# Varying a minibinder against a GNAT acetyltransferase

Our target is an acetyltransferase (GNAT) domain-containing protein from Bacillota.

Target sequence: MVGSRIIGSVRAYEENNTCKVGKLIVHPDYENKGIATRLMSELEARFQHCKRYELYTGFKSERNLYLYDKLGYRKFKTIEVHDHLSFVYLEKYR

Starting binder: MSEEEEIIKLEEELFKKFEKKKKLHSFDPDPKKGYGMAILLMENGELIIFPPVKKMSKKQKKKVRKFIKKQAKIVEKYPVKVEQ

Modelled complex:
Amino acid sequence: MVGSRIIGSVRAYEENNTCKVGKLIVHPDYENKGIATRLMSELEARFQHCKRYELYTGFKSERNLYLYDKLGYRKFKTIEVHDHLSFVYLEKYR
Amino acid sequence: MSEEEEIIKLEEELFKKFEKKKKLHSFDPDPKKGYGMAILLMENGELIIFPPVKKMSKKQKKKVRKFIKKQAKIVEKYPVKVEQ
């Protein structure tokens, strides 16, 4: 639509029957309106043939970890990059 | 710079304007696989789906490039406010 702006997005690709989810973004002015949940639901529906969904986020990103936990994602590994930086990998099986 | 690389660059520049306060970490697309499918939510409630960039036709690439440039002008005109 002309004049309408983007307020959220998500990306994914498939590898070996796993949906690799990335770049979940919500416009700051539209936070706490269920947009992240809606985008993830739409993404998962379009990749419903995948047996597994995978993503990662920062270890200290409590808001993101809470969101993904509510969406049924479960931590399966943590990789330390530096002394104060770790990535938490989360997965969801269909 | 190839046409595919230009589209990816334009998209990244646009979305960096949205990521300023966001602390999400996720997979970046593997450069060798290109960007994957994208789902975009518009303010009017519309969903727009982009196929992977390397799967786009020439017509789709032209349409996507035009769309991204338009979105960049909208963001420039109505910038995201930053809280301190």
């Amino acid at each position: 639509m002309v004049g309408s702006r983007i307020i959220g997005s998500v990306r994914a690709y498939e590898e070996n029957n796993t949906c690799k989810v990335g770049k979940l973004i919500v416009h700051p002015d539209y936070e706490n309106k269920g947009i992240a949940t809606r985008l993830m639901s739409e993404l998962e529906a379009r990749f419903q043939h995948c047996k597994r969904y995978e993503l990662y986020t920062g270890f200290k990103s409590e808001r993101n970890l809470y969101l993904y936990d509510k969406l049924g994602y479960r931590k399966f590994k943590t990789i330390e990059v530096h002394d104060h930086l770790s990535f938490v990998y989360l997965e969801k099986y269909r | 710079m190839s046409e595919e690389e230009e589209i990816i660059k334009l998209e990244e520049e646009l979305f960096k304007k949205f990521e300023k306060k966001k602390k999400l970490h996720s997979f970046d697309p593997d450069p060798k696989k290109g960007y994957g499918m994208a789902i975009l939510l518009m303010e009017n409630g519309e969903l727009i789906i982009f196929p992977p960039v390397k799967k786009m036709s020439k017509k789709q690439k032209k349409k996507v490039r035009k769309f991204i440039k338009k979105q960049a002008k909208i963001v420039e005109k109505y910038p995201v406010k930053v809280e301190q």

Every structure and every verdict on binding here comes from a prediction, not a measurement.

## 1. L24→A and Y35→K

With L24→A and Y35→K, the mutant's predicted grip is no tighter or looser than that of the starting binder, which remains our template, the best design so far. On the binder's first strand, L24 rests against target L24 and N64, while alanine only grazes N64. In a binder loop, lysine gives up Y35's packing on target R11 and K23. The contacts don't explain why these losses cost so little.

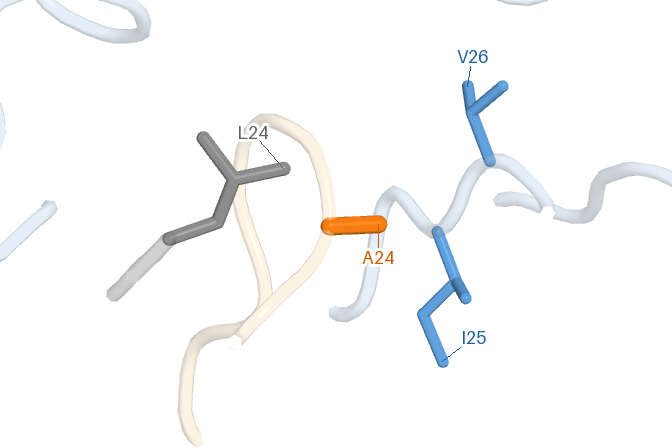
L24→A near target I25 and V26, with the old binder laid onto the new pose, the old side chain gray, the new one orange and target residues blue. Throughout, dashed lines are the polar contacts of just the one model drawn; the text goes by what most predictions agree on, which may be fewer bonds.

## 2. L14→S and F27→Y

Following L14→S and F27→Y, we expect the target to be bound about as well as by the template. Serine loses only a faint touch on target I6. Tyrosine keeps target Y56, pairs with its backbone, and trades target K20, E54 and Y89 for T57 and F87, perhaps an even exchange.

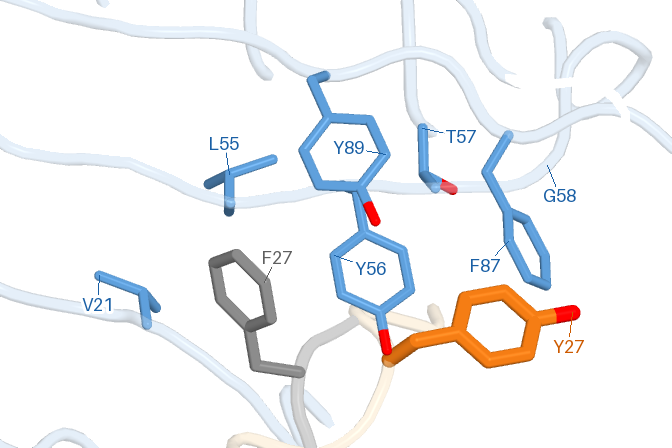
F27→Y among target Y56, T57, F87 and Y89.

## 3. F15→Y

F15→Y appears inconsequential for predicted binding. From the binder's first helix, phenylalanine reaches target I6, S9 and I25. The more polar tyrosine keeps only I25, which suggests that the other contacts are dispensable here.

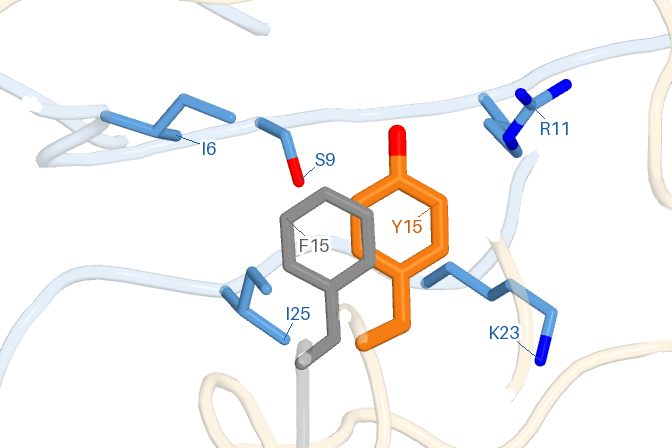
F15→Y beside target I6, S9 and I25.

## 4. M42→R and K70→I

Computationally, the binder carrying M42→R and K70→I binds less favorably than the template, so we keep neither. On the binder's second strand, M42 lies against target R5 and I6; arginine leaves R5 for S4, possibly because like charges repel. Isoleucine loses K70's contact with target V2. The whole pose shifts too, and we cannot blame either substitution alone.

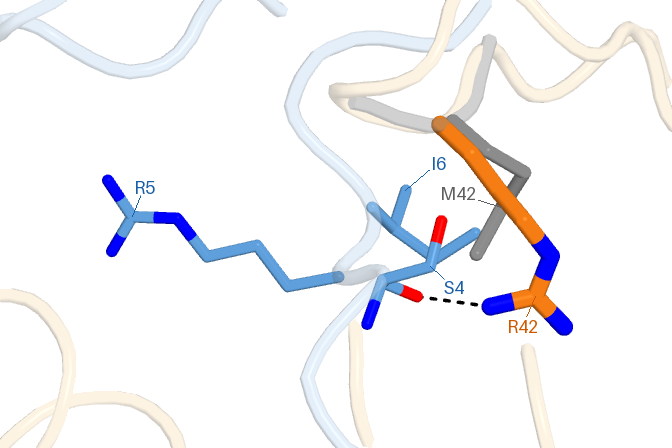
M42→R with target S4, R5 and I6.

## 5. S26→T and E43→G

The S26→T, E43→G mutant's modelled grip is about the same as the template's. Threonine swaps hydrogen bonds with target Y56 for bonding to the backbone of target K23. Glycine sheds E43's side-chain interactions, including a salt bridge to target R5, but preserves the backbone pairing with R5, which may matter more.

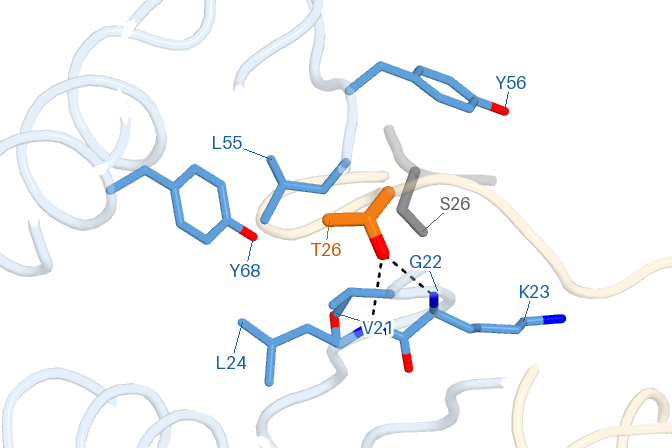
S26→T near target K23, Y56 and Y68.

## 6. L24→V and A38→I

Following L24→V and A38→I, the target is predicted to be bound better, and this mutant becomes the template. Valine packs against target K23 rather than L24 and N64, while isoleucine, like alanine, meets target R11. Binder E19 also gains a salt bridge to target K23. Notice that both new residues are beta-branched, a shape that suits the strands they occupy. That may help, though we cannot divide the credit.

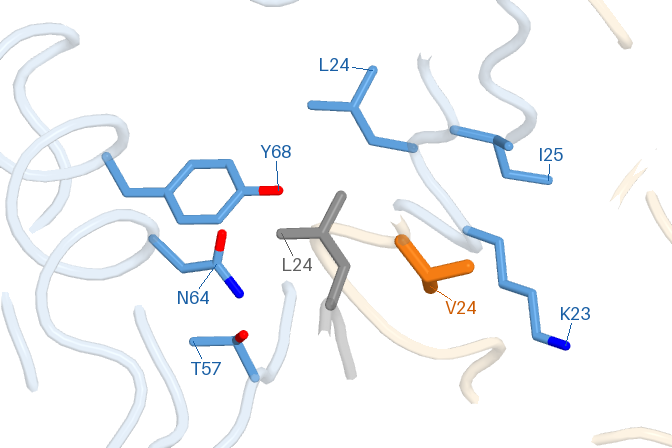
L24→V among target K23, L24, I25 and N64.

## 7. K22→F

K22→F appears beneficial to predicted binding, and we carry it forward. In the loop before the binder's first strand, lysine contacts target I25 and H27. Phenylalanine retains both and adds target I6, I7 and V26. This patch is largely hydrophobic, so an aromatic ring plausibly fits it better than a flexible, charged chain.

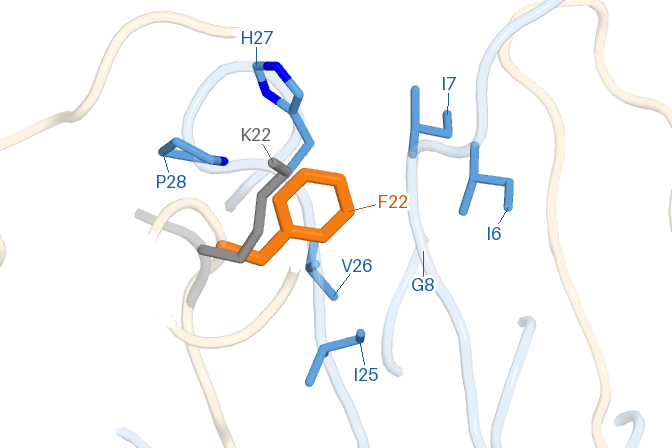
K22→F with target I6, I7, I25, V26 and H27.

## 8. P29→E

Computationally, the binder carrying P29→E binds comparably to the template. This loop proline leans on target Y13 and K20. Glutamate instead meets target Y56, through packing and a backbone hydrogen bond, apparently for no net gain. We keep proline.

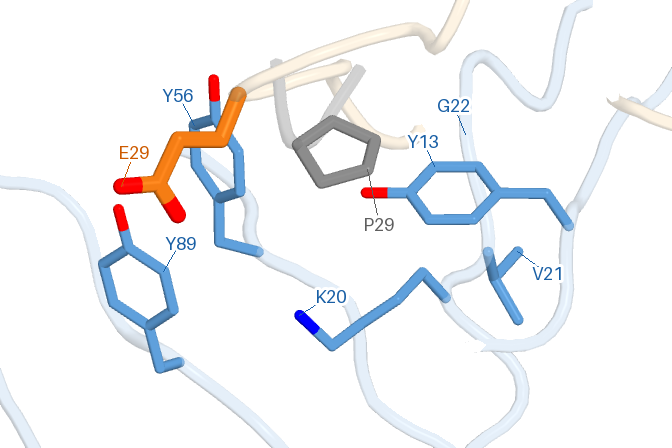
P29→E near target Y13, K20 and Y56.

## 9. I39→R

The I39→R mutant's predicted grip is looser than the template's. From the binder's second strand, isoleucine nestles against target V10, E42 and L43, where a strand meets a helix. Arginine preserves those contacts and the backbone pairing, but brings its positive charge close to target R46. Repulsion in a partly hydrophobic site is the likely cost, and isoleucine stays.

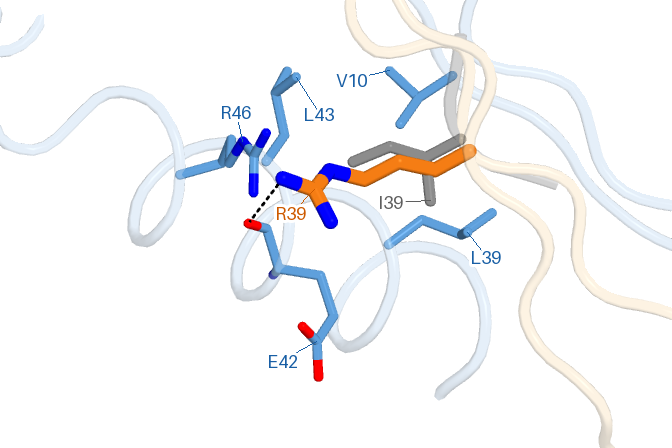
I39→R among target V10, E42, L43 and R46.

## 10. D30→V

Following D30→V, we expect the target to be held as well as by the template. Aspartate and valine both merely brush target Y13, so this loop position probably contributes little.

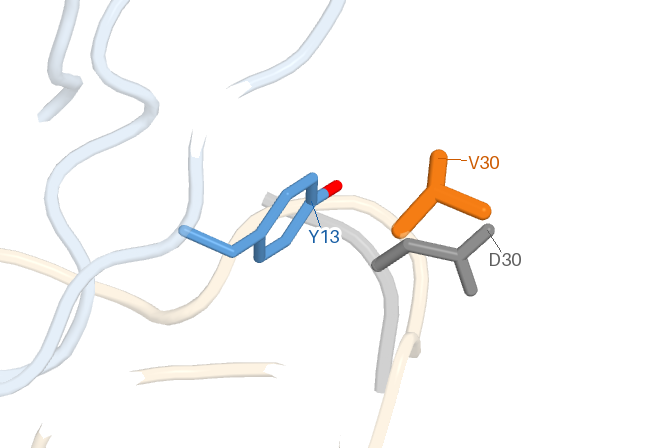
D30→V beside target Y13.

## 11. P29→S

P29→S appears to make little difference to modelled binding. Proline's packing on target Y13 and K20 fades to light touches. With glutamate also tolerated, we can infer that the proline ring is not essential.

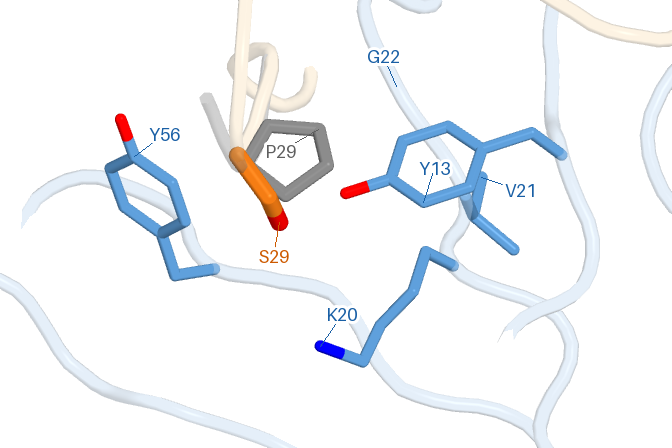
P29→S with target Y13, K20 and Y56.

## 12. H25→R and S26→K

Computationally, the binder carrying H25→R and S26→K compares unfavorably with the template, and we leave both behind. Consider what these first-strand residues do in the template. H25 pairs with the backbone of target L24, packs against target V26 and L67, and hydrogen-bonds to target E31 and N64. S26 bonds to target G22, L24 and Y68. Neither replacement holds a steady contact. Long, positive side chains may not fit here, though either could be responsible.

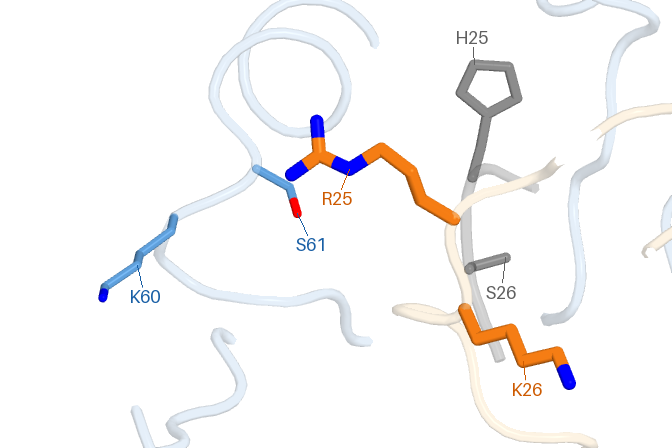
H25→R and S26→K near target K60 and S61, with the old binder laid onto the new pose.

## 13. M37→Q

The M37→Q mutant's computed grip roughly matches the template's. On the binder's second strand, both residues pair with the backbone of target A12 and lie against target R46 and F47. Glutamine is more polar, but its similar reach seems sufficient.

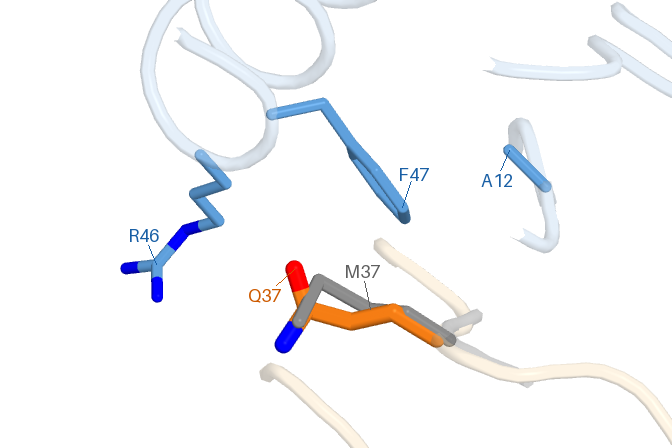
M37→Q with target A12, R46 and F47.

## 14. F27→Y

Following F27→Y, now on its own, the target is predicted to be bound as well as by the template. Either residue pairs with the backbone of target Y56 and sits against target Y56, T57 and F87. The added hydroxyl seems to offer nothing extra.

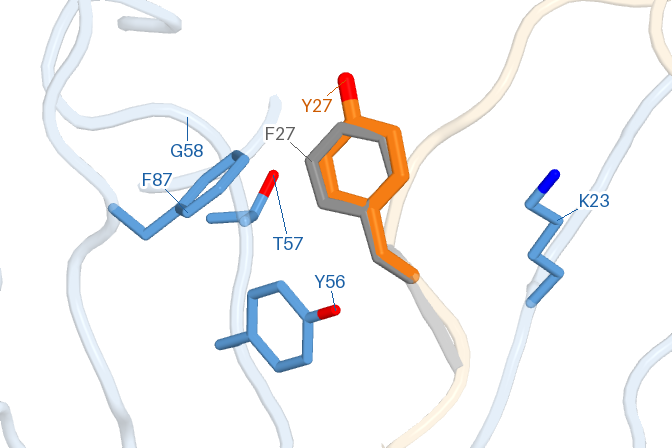
F27→Y beside target Y56, T57 and F87.

## 15. E43→Y

E43→Y appears neutral for predicted binding. In this binder loop, tyrosine loses the salt bridge to target R5 and the hydrogen bond to target Y30, while adding packing on target V2 and G3. As with glycine, the backbone pairing with R5 survives, again suggesting that the charge is optional.

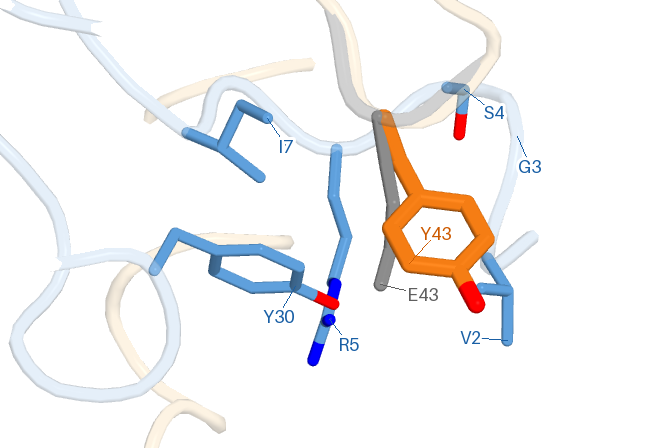
E43→Y among target V2, G3, R5 and Y30.

## 16. F15→W

Computationally, the binder carrying F15→W binds more favorably than the template and takes its place. Phenylalanine here contacts target S9, R11 and I25; tryptophan retains R11 and I25. Its broader ring may cover them more fully, something tyrosine's hydroxyl would hardly do in the earlier template. The contacts alone don't explain the gain.

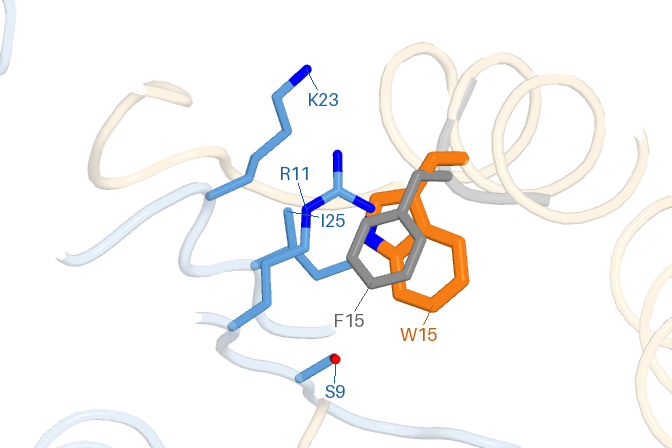
F15→W with target S9, R11, K23 and I25.

## 17. Y35→E

The Y35→E mutant's predicted grip is looser than the template's, so tyrosine stays. Its ring rests on target R11, whereas glutamate only skims target Y13. But remember that lysine also loses R11, alongside L24→A in the starting binder, without an evident penalty. The trouble may therefore be the negative charge, with target E15 near this loop, or the different template.

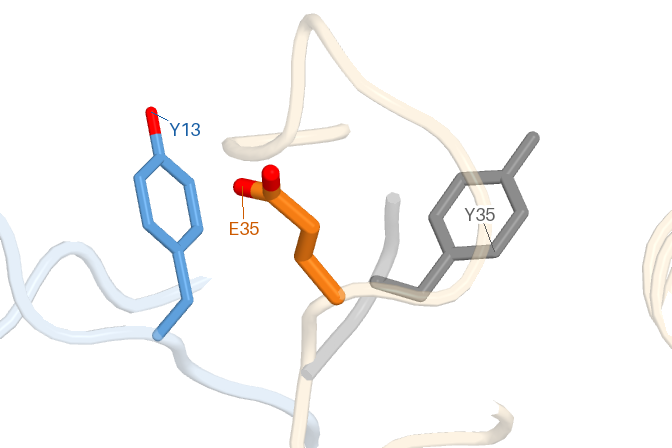
Y35→E near target Y13, with the old binder laid onto the new pose.

## What this target wants

Our best design carries F15→W, K22→F, L24→V and A38→I. It is predicted to bind far better than the start, with a confidently modelled interface.

Final binder: MSEEEEIIKLEEELWKKFEKKFKVHSFDPDPKKGYGMIILLMENGELIIFPPVKKMSKKQKKKVRKFIKKQAKIVEKYPVKVEQ

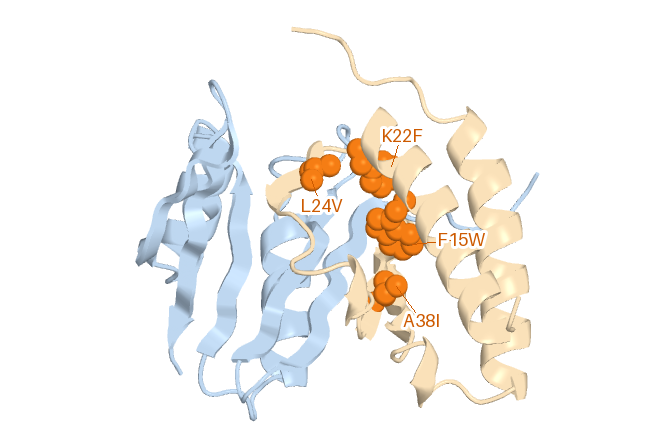
The whole final complex, with the target pale blue, the binder pale orange and side chains that differ from the start as orange spheres.

So what do the predictions favor? They favor backbone pairing along both of the binder's main contact strands: K23 and H25 with target V26 and L24, and M37, I39 and L41 with the target strand running from I7 to A12. Around that framework, they favor aromatic binder residues, with F22 on the hydrophobic patch around target I6 and I25, and W15 over target R11 and I25. Beta-branched residues at binder positions 24 and 38 are favored as a pair.

Binder positions 29, 30 and 43 tolerate the substitutions tried, position 27 accepts phenylalanine or tyrosine, and position 37 takes methionine or glutamine. Elsewhere in the binder, the predictions favor keeping hydrophobic I39, aromatic Y35 and the compact hydrogen-bonding pair H25 and S26. They argue against arginine at 39, glutamate at 35, and the combinations H25→R with S26→K and M42→R with K70→I.